# Antibody changes against a helix-turn-helix protein from Nitritalea halalkaliphila

The antibody Fv covered a surface running from a helix, across neighbouring strands, to the loops of its target, a helix-turn-helix type 11 domain-containing protein from Nitritalea halalkaliphila. This surface mixed acidic and basic side chains with exposed aromatic rings.

Target sequence: MPMELFLQIERIKFLNQLLLQENTGPPEALAARLGISRSKLYAILEELRDIGLEIQYSRRRQTFYFQEGSRLQLEVHIRIIKKNRASA

Starting design: VH: QVQLVESGGVVVQPGGSLRLSCAASGFTFSSYEMHWVRQAPGKGLEWVSLIRGRTGIRHYSDSVKGRFTISRDNSKNSLYLQMNSLRTEDTALYYCAKLDMLNIPDYPDIAWGQGTLVTVSS VL: QSVLTQPPSASGTPGQRVTISCSGSSAKFGRRHINWYQHLPGTAPKLLIYSDDERASGVPDRFSGSKSGTSASLAISGLQSEDEADYYCAANYNTNRVVFGGGTKLTVL

Structure prediction before any mutation:
């Protein structure tokens, strides 16, 4: 369960890095690098478009890329917060 | 192979309502955004609305916002357009369309239906 | 308003080369990909060109597209009588809508 959540977070971080670098490769290669199917890749790309990220594909450069000045900045901070027993 | 078939276009009076349907086949319908596009007599193509495949988020042109509602039923491979408060300027041939295209193998082609005619007149 | 401007008409004789322009009114269209559609009376629109210059499946190589800055062009070489149709350019304005040009009626003389 927690491993699956962190896997999803790392997948989105890696995808975003590749998009920003314009170095995703074609859909088959990108899906393989992400460890997912092409169908799942297309679903993720549609979800990113739904939050306003304009993502297109360049055949000549063989990469997906952000079209126009939209970017995704993803920061994840996880901290264990323990309750103070004296406050109970 | 991708096929889209619209239905439901009829003559209606101004202020009336009408629901259009589109049956889709030949692709994984639930994975792709779908569009309505219309053409009024003697005019060009006008984009009307889209709905996302998986999220179902909807967008509308300014000319129809608040009056039209796009929807889909992925279990029936069907797209719908509910048109309310119809005006004479809504008279048009309405097309169902899949407008996504990438230059890669096995990506489903762009496809249009043949259109269904809506006439809004007294 | 159309933010994509096309000439309302074009004409040529069989065998000629004809071009149809599509000009964006905003610099934002310089980075947008343009599709071209052929619309024959009584039929569904047909994709000719996508991503500025890629021919759709089954489209003859006498159709070609190009784009420079905010201006795109459809070229038809070896013009034939069946090419008489309306032609539209289109682009995504953003992820939330599509914009069509006003259309060009091509007459084959």
């Amino acid at each position: 369960m927690p491993m699956e959540l962190f896997l999803q977070i790392e997948r989105i971080k890696f995808l975003n890095q590749l998009l920003l670098q314009e170095n995703t490769g074609p859909p088959e290669a990108l899906a393989a690098r992400l460890g997912i199917s092409r169908s799942k890749l297309y679903a993720i790309l549609e979800e990113l478009r739904d939050i306003g990220l304009e993502i297109q594909y360049s055949r000549r450069r063989q990469t997906f890329y952000f079209q126009e000045g939209s970017r995704l900045q993803l920061e994840v901070h996880i901290r264990i917060i323990k309750k103070n027993r004296a406050s109970a | 192979q991708v096929q889209l078939v619209e239905s439901g276009g009829v003559v209606v009076q101004p202020g009336g309502s009408l629901r259009l349907s589109c049956a889709a086949s030949g692709f994984t319908f639930s994975s792709y955004e779908m569009h309505w596009v219309r053409q009024a007599p003697g005019k060009g193509l006008e984009w009307v609305s889209l709905i996302r495949g998986r999220t179902g988020i909807r967008h509308y042109s300014d000319s129809v916002k608040g009056r039209f509602t796009i929807s889909r039923d992925n279990s029936k491979n069907s797209l719908y357009l509910q048109m309310n408060s119809l005006r004479t300027e809504d008279t048009a041939l309405y097309y169902c369309a899949k407008l996504d295209m990438l230059n890669i193998p096995d990506y489903p082609d762009i496809a249009w239906g043949q259109g269904t005619l809506v006439t809004v007149s007294s | 308003q159309s933010v994509l401007t096309q000439p309302p008409s074009a004409s040529g004789t069989p065998g000629q080369r004809v071009t149809i322009s599509c000009s964006g009114s905003s610099a934002k269209f310089g980075r947008r990909h343009i599709n071209w559609y052929q619309h024959l009376p009584g039929t569904a629109p047909k994709l000719l060109i996508y991503s500025d210059d890629e021919r759709a499946s089954g489209v003859p190589d006498r159709f070609s597209g190009s784009k420079s800055g905010t201006s795109a062009s459809l070229a038809i070489s070896g013009l034939q009588s069946e090419d008489e149709a309306d032609y539209y350019c289109a682009a995504n304005y953003n992820t939330n809508r599509v914009v069509f040009g006003g259309g060009t009626k091509l007459t084959v003389l």

Numbering is sequential along each chain and follows no antibody scheme. At the start, CDR-H2 lay against target Ala43, Glu46 and Asp50, and CDR-H3 reached target Tyr42. The light chain met target Arg49, Glu54, Gln56, Arg59, Tyr65 and Gln67.

All structures were computed, and every effect reflects a model's rating of the predicted interface, not a measurement. Each step was made on, and compared with, the best design so far, called the incumbent.

## Step 1: heavy-chain T55I/L102A/Y107L

Heavy-chain Thr55 packed against target Asp50 and hydrogen-bonded to it, Leu102 grazed target Tyr57, and Tyr107 had no steady partner. Predicted affinity fell, and the starting design stayed. The variant could not be placed with confidence. Isoleucine lacks the hydroxyl that suits an aspartate, a possible cause that could not be separated from the other changes.

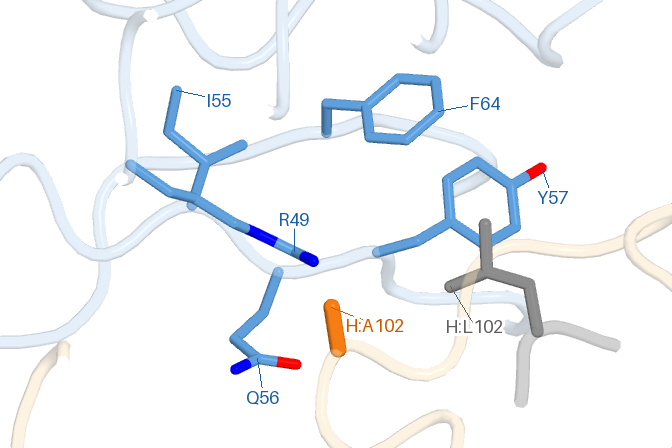
Heavy-chain L102A is laid onto the earlier pose near target Ile55, Gln56 and Tyr57, with the old side chain gray, the new one orange and target residues blue. Dashes in these pictures mark polar contacts in a single prediction; the discussion ignores those that don't recur across predictions.

## Step 2: heavy-chain S31L

Heavy-chain Ser31, in CDR-H1, only brushed target Ser39 and Glu46. Predicted affinity held level, and the change was not kept. Leucine still just brushed target Glu46, and minor contacts appeared elsewhere. The position was probably too peripheral for added bulk to matter.

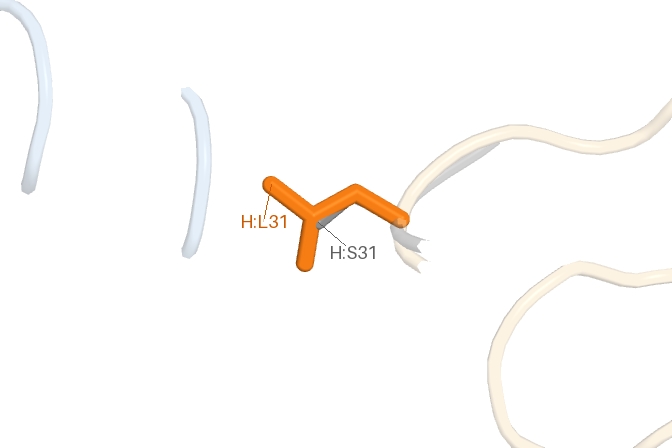
Heavy-chain S31L is shown with the old binder laid onto the new pose and no target residue near enough to draw.

## Step 3: heavy-chain I104T

Heavy-chain Ile104, in CDR-H3, rested on target Tyr42. Predicted affinity rose sharply, and the variant became the incumbent. Threonine packed among target Pro27, Tyr42, Tyr57 and Phe64, hydrogen-bonded to Tyr42, and bonded through its backbone to target Arg59. Heavy-chain Arg54, Thr55 and Leu102 also gained packing. The loop may have settled more fully against the aromatic patch, although this did not show that the hydroxyl was responsible.

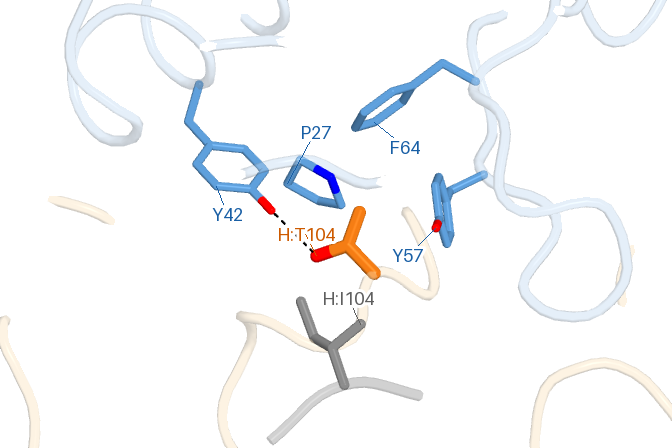
Heavy-chain I104T is shown among target Pro27, Tyr42, Tyr57 and Phe64, with the old binder laid onto the new pose.

## Step 4: heavy-chain R54N/I57L/P105L

Heavy-chain Arg54 lay across target Tyr42, Ala43 and Glu46, Ile57 touched target Asp50, and Pro105 packed against target Pro27 and Tyr57. The result was a fall in predicted affinity, so the incumbent stood. Asn54 hydrogen-bonded to target Glu46 but left Tyr42, and Leu57 kept the old contact. Leu105 had only a backbone bond to target Arg59. Losing proline's packing and rigidity may have contributed.

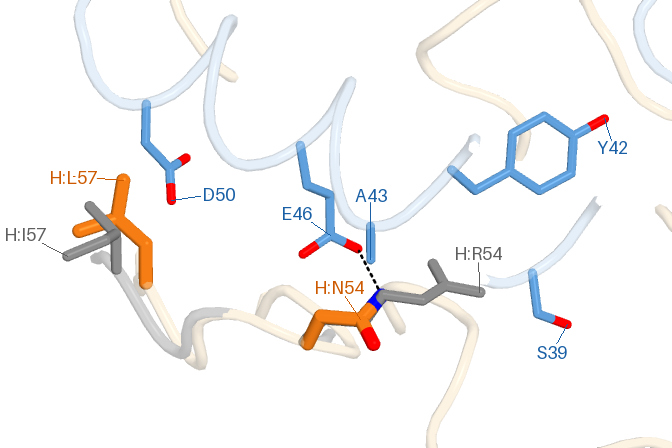
Heavy-chain R54N/I57L is shown beside target Tyr42, Ala43, Glu46 and Asp50.

## Step 5: heavy-chain P105V, light-chain H33Y

Heavy-chain Pro105 sat on target Pro27 and Tyr57. Light-chain His33 packed against target Gln56 and hydrogen-bonded to target Tyr65 and the Tyr57 backbone. Predicted affinity fell steeply, no reliable pose emerged, and both changes were discarded. Valine may have loosened CDR-H3, or the longer tyrosine may have misfitted histidine's polar site.

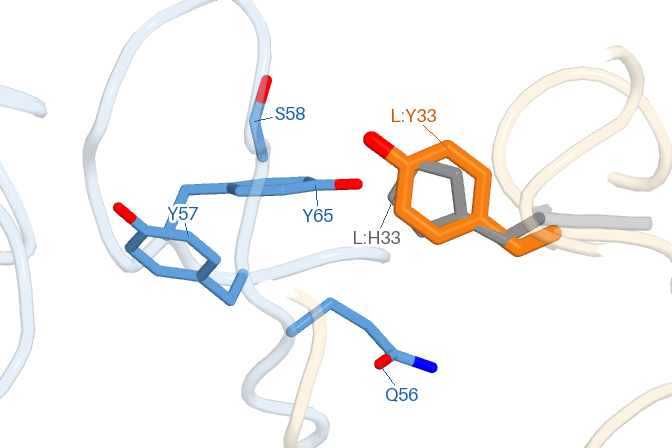
Light-chain H33Y is shown near target Gln56, Tyr57, Ser58 and Tyr65.

## Step 6: heavy-chain T104V, light-chain T95S

Heavy-chain Thr104 occupied the aromatic patch and hydrogen-bonded to target Tyr42. Light-chain Thr95 packed against target Arg49 and Glu54 and bonded to the Arg49 backbone. Predicted affinity barely moved, and the incumbent remained. Valine, similar to threonine in shape, kept the packing without the side-chain hydrogen bond, suggesting that the hydroxyl was dispensable. Ser95 gave up its packing and bonded to the backbone of target Leu53.

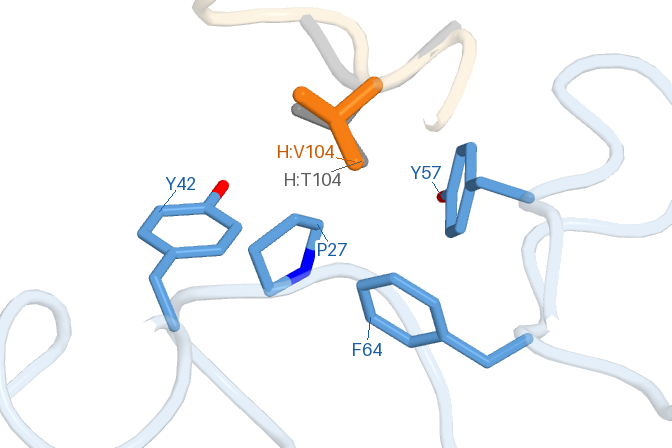
Heavy-chain T104V is shown among target Pro27, Tyr42, Tyr57 and Phe64.

## Step 7: heavy-chain N103G

The backbone of heavy-chain Asn103 hydrogen-bonded to target Arg59. With glycine, predicted affinity fell, and asparagine was retained. Gly103 hardly reached target Tyr57 and Arg59, while CDR-H2 lost packing on target Glu46 and Arg49. Glycine can make the same backbone bond, so its extra flexibility was a likelier cause than a missing chemical group.

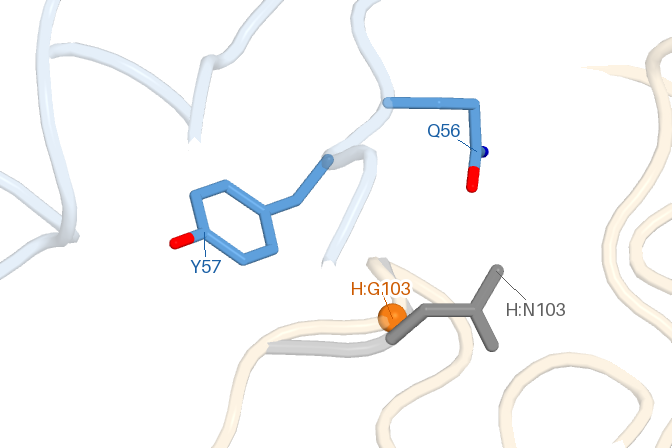
Heavy-chain N103G is shown beside target Gln56 and Tyr57.

## Step 8: heavy-chain T55D/D106L

Heavy-chain Thr55 lay against target Glu46, Glu47 and Asp50. Heavy-chain Asp106 formed a salt bridge with target Arg38, hydrogen-bonded to Tyr42 and packed on Pro27. A large fall in predicted affinity left the incumbent in place, and the variant's pose was uncertain. Both changes looked electrostatically costly: one put an acid among acids, and the other deprived an arginine of its partner.

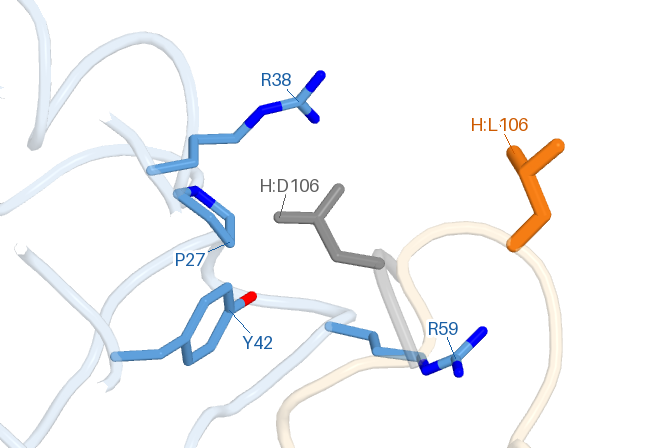
Heavy-chain D106L is laid onto the earlier pose near target Pro27, Arg38, Tyr42 and Arg59.

## Step 9: heavy-chain T104L, light-chain R31Y

Heavy-chain Thr104 sat in the aromatic patch. Light-chain Arg31 formed a salt bridge with target Glu22, packed on Tyr65 and Gln67, and bonded to the Phe66 and Gln67 backbone. Predicted affinity fell, and neither change was kept. Leu104 lost target Pro27 and Tyr57, while Tyr31 merely packed against target Glu68. Either leucine's different branching or the loss of arginine's polar network could have been responsible.

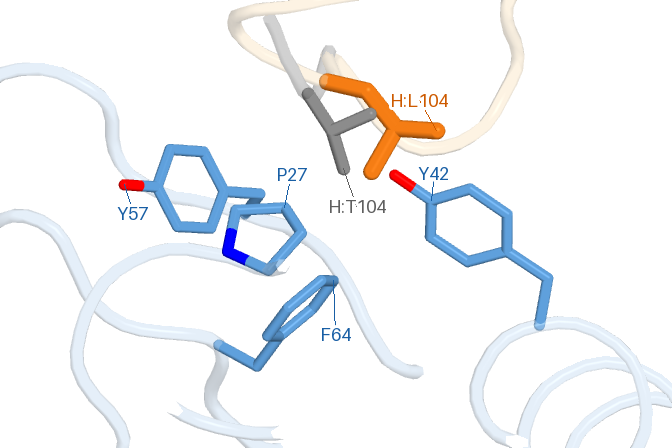
Heavy-chain T104L is shown among target Pro27, Tyr42, Tyr57 and Phe64.

## Step 10: heavy-chain R54Y, light-chain N94T

Heavy-chain Arg54 covered target Tyr42, Ala43 and Glu46. Light-chain Asn94 packed against target Glu54 and bonded to it through the backbone. Predicted affinity was essentially unchanged, so the incumbent stayed. Tyr54 kept the packing on target Ala43 and a backbone bond to Glu46, while Thr94 only skimmed target Glu54. Arginine's charge seemed unnecessary here, though opposing effects could have cancelled.

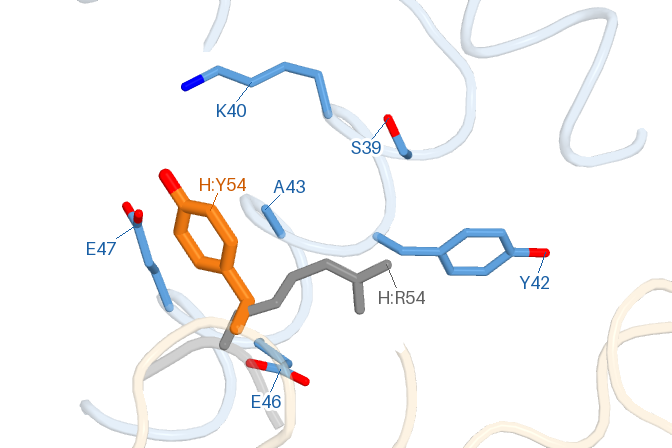
Heavy-chain R54Y is shown near target Ser39, Tyr42, Ala43 and Glu46.

## Step 11: heavy-chain N103M/P105E

Heavy-chain Asn103 made a backbone bond to target Arg59, and Pro105 packed on target Pro27 and Tyr57. Predicted affinity fell, and the pair was dropped. Met103 made only glancing contacts, and Glu105 bonded to target Arg59 through its backbone without a salt bridge. Heavy-chain Leu102 also lost its backbone pairing with target Tyr57, consistent with a disturbed loop shape.

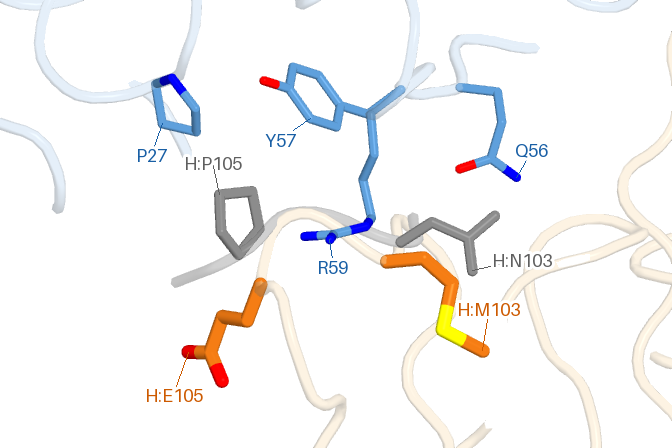
Heavy-chain N103M/P105E is shown near target Pro27, Gln56, Tyr57 and Arg59.

## Step 12: heavy-chain T104I, light-chain R32S/T95S

Heavy-chain Thr104 lay in the aromatic patch. Light-chain Arg32 formed a salt bridge with target Glu54 and bonded to Gln67, and Thr95 touched target Arg49 and Glu54. Predicted affinity stayed about the same, and nothing was carried forward.

Ile104 packed on target Tyr42, Tyr57 and Phe64. Ser32 kept a bond to target Gln67, light-chain Lys28 took over the salt bridge, and Ser95 bonded to the backbone of target Leu53 and Ile55. Restoring isoleucine did not undo the gain of step 3, so either the light-chain changes compensated or that gain depended on more than local fit.

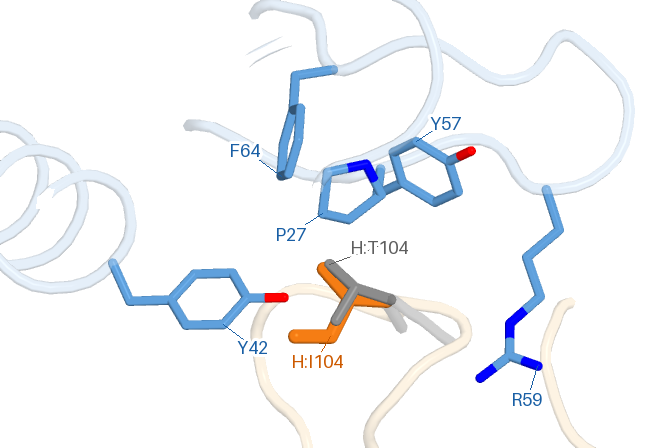
Heavy-chain T104I is shown among target Pro27, Tyr42, Tyr57, Arg59 and Phe64.

## Step 13: heavy-chain R54Y, light-chain R32G

Heavy-chain Arg54 lay on target Tyr42, Ala43 and Glu46, while light-chain Arg32 engaged target Glu54 and Gln67. Predicted affinity rose, making this the new incumbent. Tyr54 spread over the same helix residues and target Ser39. Gly32 made little contact, but light-chain Lys28 gained a salt bridge with target Glu54 and a backbone bond to Gln67. Removing arginine may have made room for lysine. Neither change was tried alone, so the credit belonged to the pair.

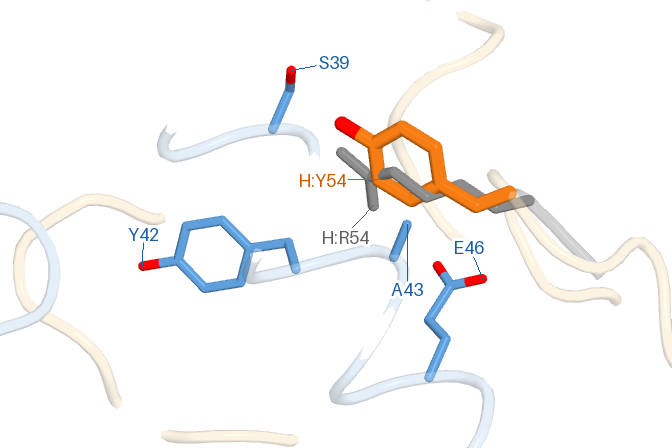
Heavy-chain R54Y is shown against target Ser39, Tyr42, Ala43 and Glu46.

## Step 14: light-chain K28M

Light-chain Lys28 now formed salt bridges with target Glu54 and Glu68 and a backbone bond to Gln67. Predicted affinity fell, and lysine stayed. Met28 scarcely reached target Gln67, and light-chain Arg31 lost a bond to that residue's backbone. Methionine is similarly long but neutral, which pointed to the value of positive charge beside these glutamates.

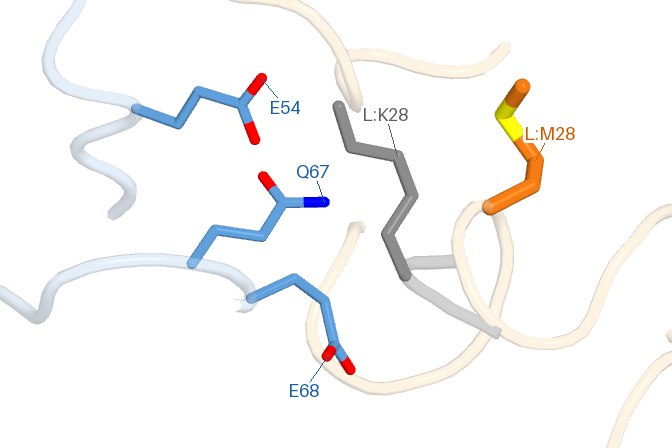
Light-chain K28M is shown near target Glu54, Gln67 and Glu68.

## Step 15: heavy-chain I57K, light-chain T95S/V98L

Heavy-chain Ile57 packed on target Asp50. Light-chain Thr95 touched target Arg49 and Glu54, and Val98 had no steady target contact. A rise in predicted affinity carried all three changes into the incumbent.

Lys57 packed on target Asp50 without a salt bridge, though its charge may have suited the acidic surroundings. Ser95 bonded to the backbone of target Leu53 and Ile55, and Leu98 stayed off the target. Light-chain Glu54 gained a salt bridge with target Arg59, while heavy-chain Thr104 lost packing on target Tyr42 and Tyr57. T95S had appeared earlier in combinations that gave no gain, and no single cause could be assigned.

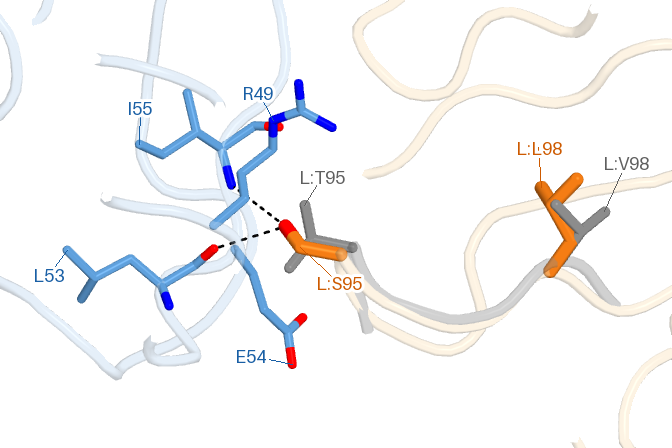
Light-chain T95S/V98L is shown with target Arg49, Leu53, Glu54 and Ile55.

## Step 16: heavy-chain E33L/D106E

Heavy-chain Glu33 formed a salt bridge with target Arg49. Heavy-chain Asp106 formed another with target Arg38 and hydrogen-bonded to Tyr42. Predicted affinity dropped a long way, and the incumbent held. Leu33 had no steady contact, while Glu106 kept its salt bridge but lost target Tyr42. Leaving target Arg49 without its acid was a plausible cause, though glutamate's extra length may also have hurt.

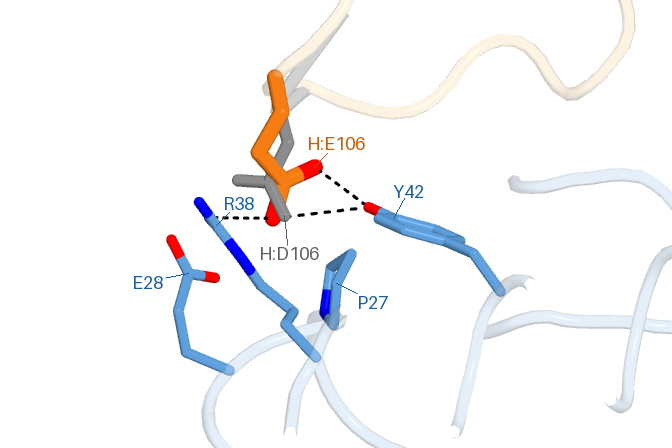
Heavy-chain D106E is shown near target Pro27, Glu28, Arg38 and Tyr42.

## Step 17: heavy-chain R52D

Heavy-chain Arg52 formed a salt bridge with target Asp50 and packed on Glu46 and Arg49, despite sharing the latter's charge. The reversal brought a steep fall in predicted affinity and was rejected. No dependable pose was found. Aspartate probably both forfeited the salt bridge and repelled the helix's acids, outweighing any attraction to target Arg49.

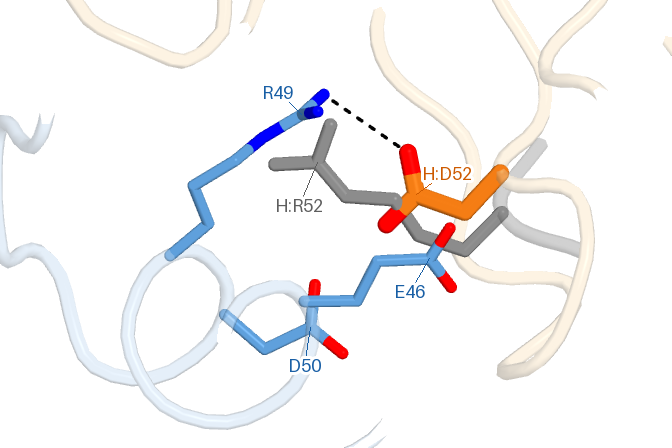
Heavy-chain R52D is shown near target Glu46, Arg49 and Asp50.

## Step 18: heavy-chain L102V/N103V/D106Y

Heavy-chain Leu102 packed on target Tyr42, Arg49 and Ile55 and paired backbones with Tyr57. Heavy-chain Asn103 bonded to the target Tyr57 backbone, and Asp106 engaged target Arg38 and Tyr42. Predicted affinity fell heavily, leaving the incumbent unchanged. Val102 touched only target Arg49 and Gln56, while Val103 and Tyr106 met target Arg59. The loop appeared to have lost both its strand pairing and its charged anchor.

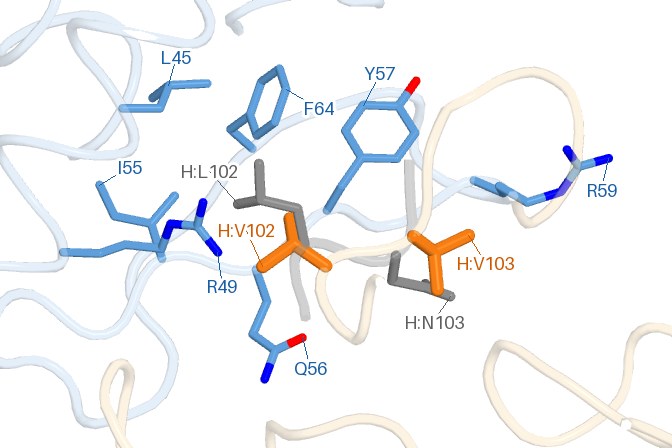
Heavy-chain L102V/N103V is shown near target Arg49, Ile55, Gln56, Tyr57 and Arg59.

## The resulting design

The best design came from step 15 and carried heavy-chain R54Y/I57K/I104T and light-chain R32G/T95S/V98L. Its predicted affinity was far above that of the start, and its interface was modelled with confidence.

Final design: VH: QVQLVESGGVVVQPGGSLRLSCAASGFTFSSYEMHWVRQAPGKGLEWVSLIRGYTGKRHYSDSVKGRFTISRDNSKNSLYLQMNSLRTEDTALYYCAKLDMLNTPDYPDIAWGQGTLVTVSS VL: QSVLTQPPSASGTPGQRVTISCSGSSAKFGRGHINWYQHLPGTAPKLLIYSDDERASGVPDRFSGSKSGTSASLAISGLQSEDEADYYCAANYNSNRLVFGGGTKLTVL

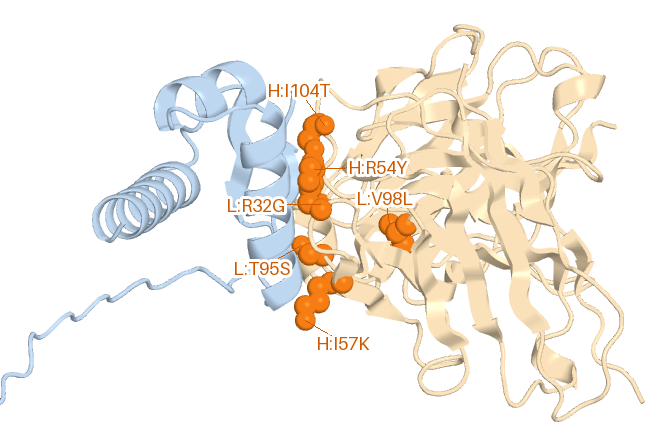
The whole complex is shown with the target pale blue, the binder pale orange and side chains that differ from the start as orange spheres.

## What the predictions favored

On the target's helix, the predictions favored heavy-chain Arg52 opposite Asp50, with hydrogen bonds from heavy-chain Thr55 and His59 and room for Tyr54 and Lys57. Designs that added acids here fared badly. Target Arg49 and Arg38 were best served by acids, heavy-chain Glu33 and Asp106, although these were only changed in combinations.

Along the target's strand and aromatic patch, the preferred CDR-H3 kept Leu102, Asn103 and Pro105, apparently for packing and loop shape. Glycine at 103 hurt, as did every combination that replaced Pro105. Heavy-chain position 104 accepted beta-branched side chains, with threonine giving the only large isolated gain, though its hydroxyl seemed optional.

On the light chain, the predictions favored positive charge at Lys28 near target Glu54 and Glu68, with Arg31 reaching target Glu22 and His33 bonding to the strands. Small residues suited light-chain positions 32 and 95 in combination with other changes. The main things to avoid were like charges against the acidic helix, neutral replacements for the salt-bridging residues that remained, and changes that disturbed CDR-H3's backbone pairing with target Tyr57.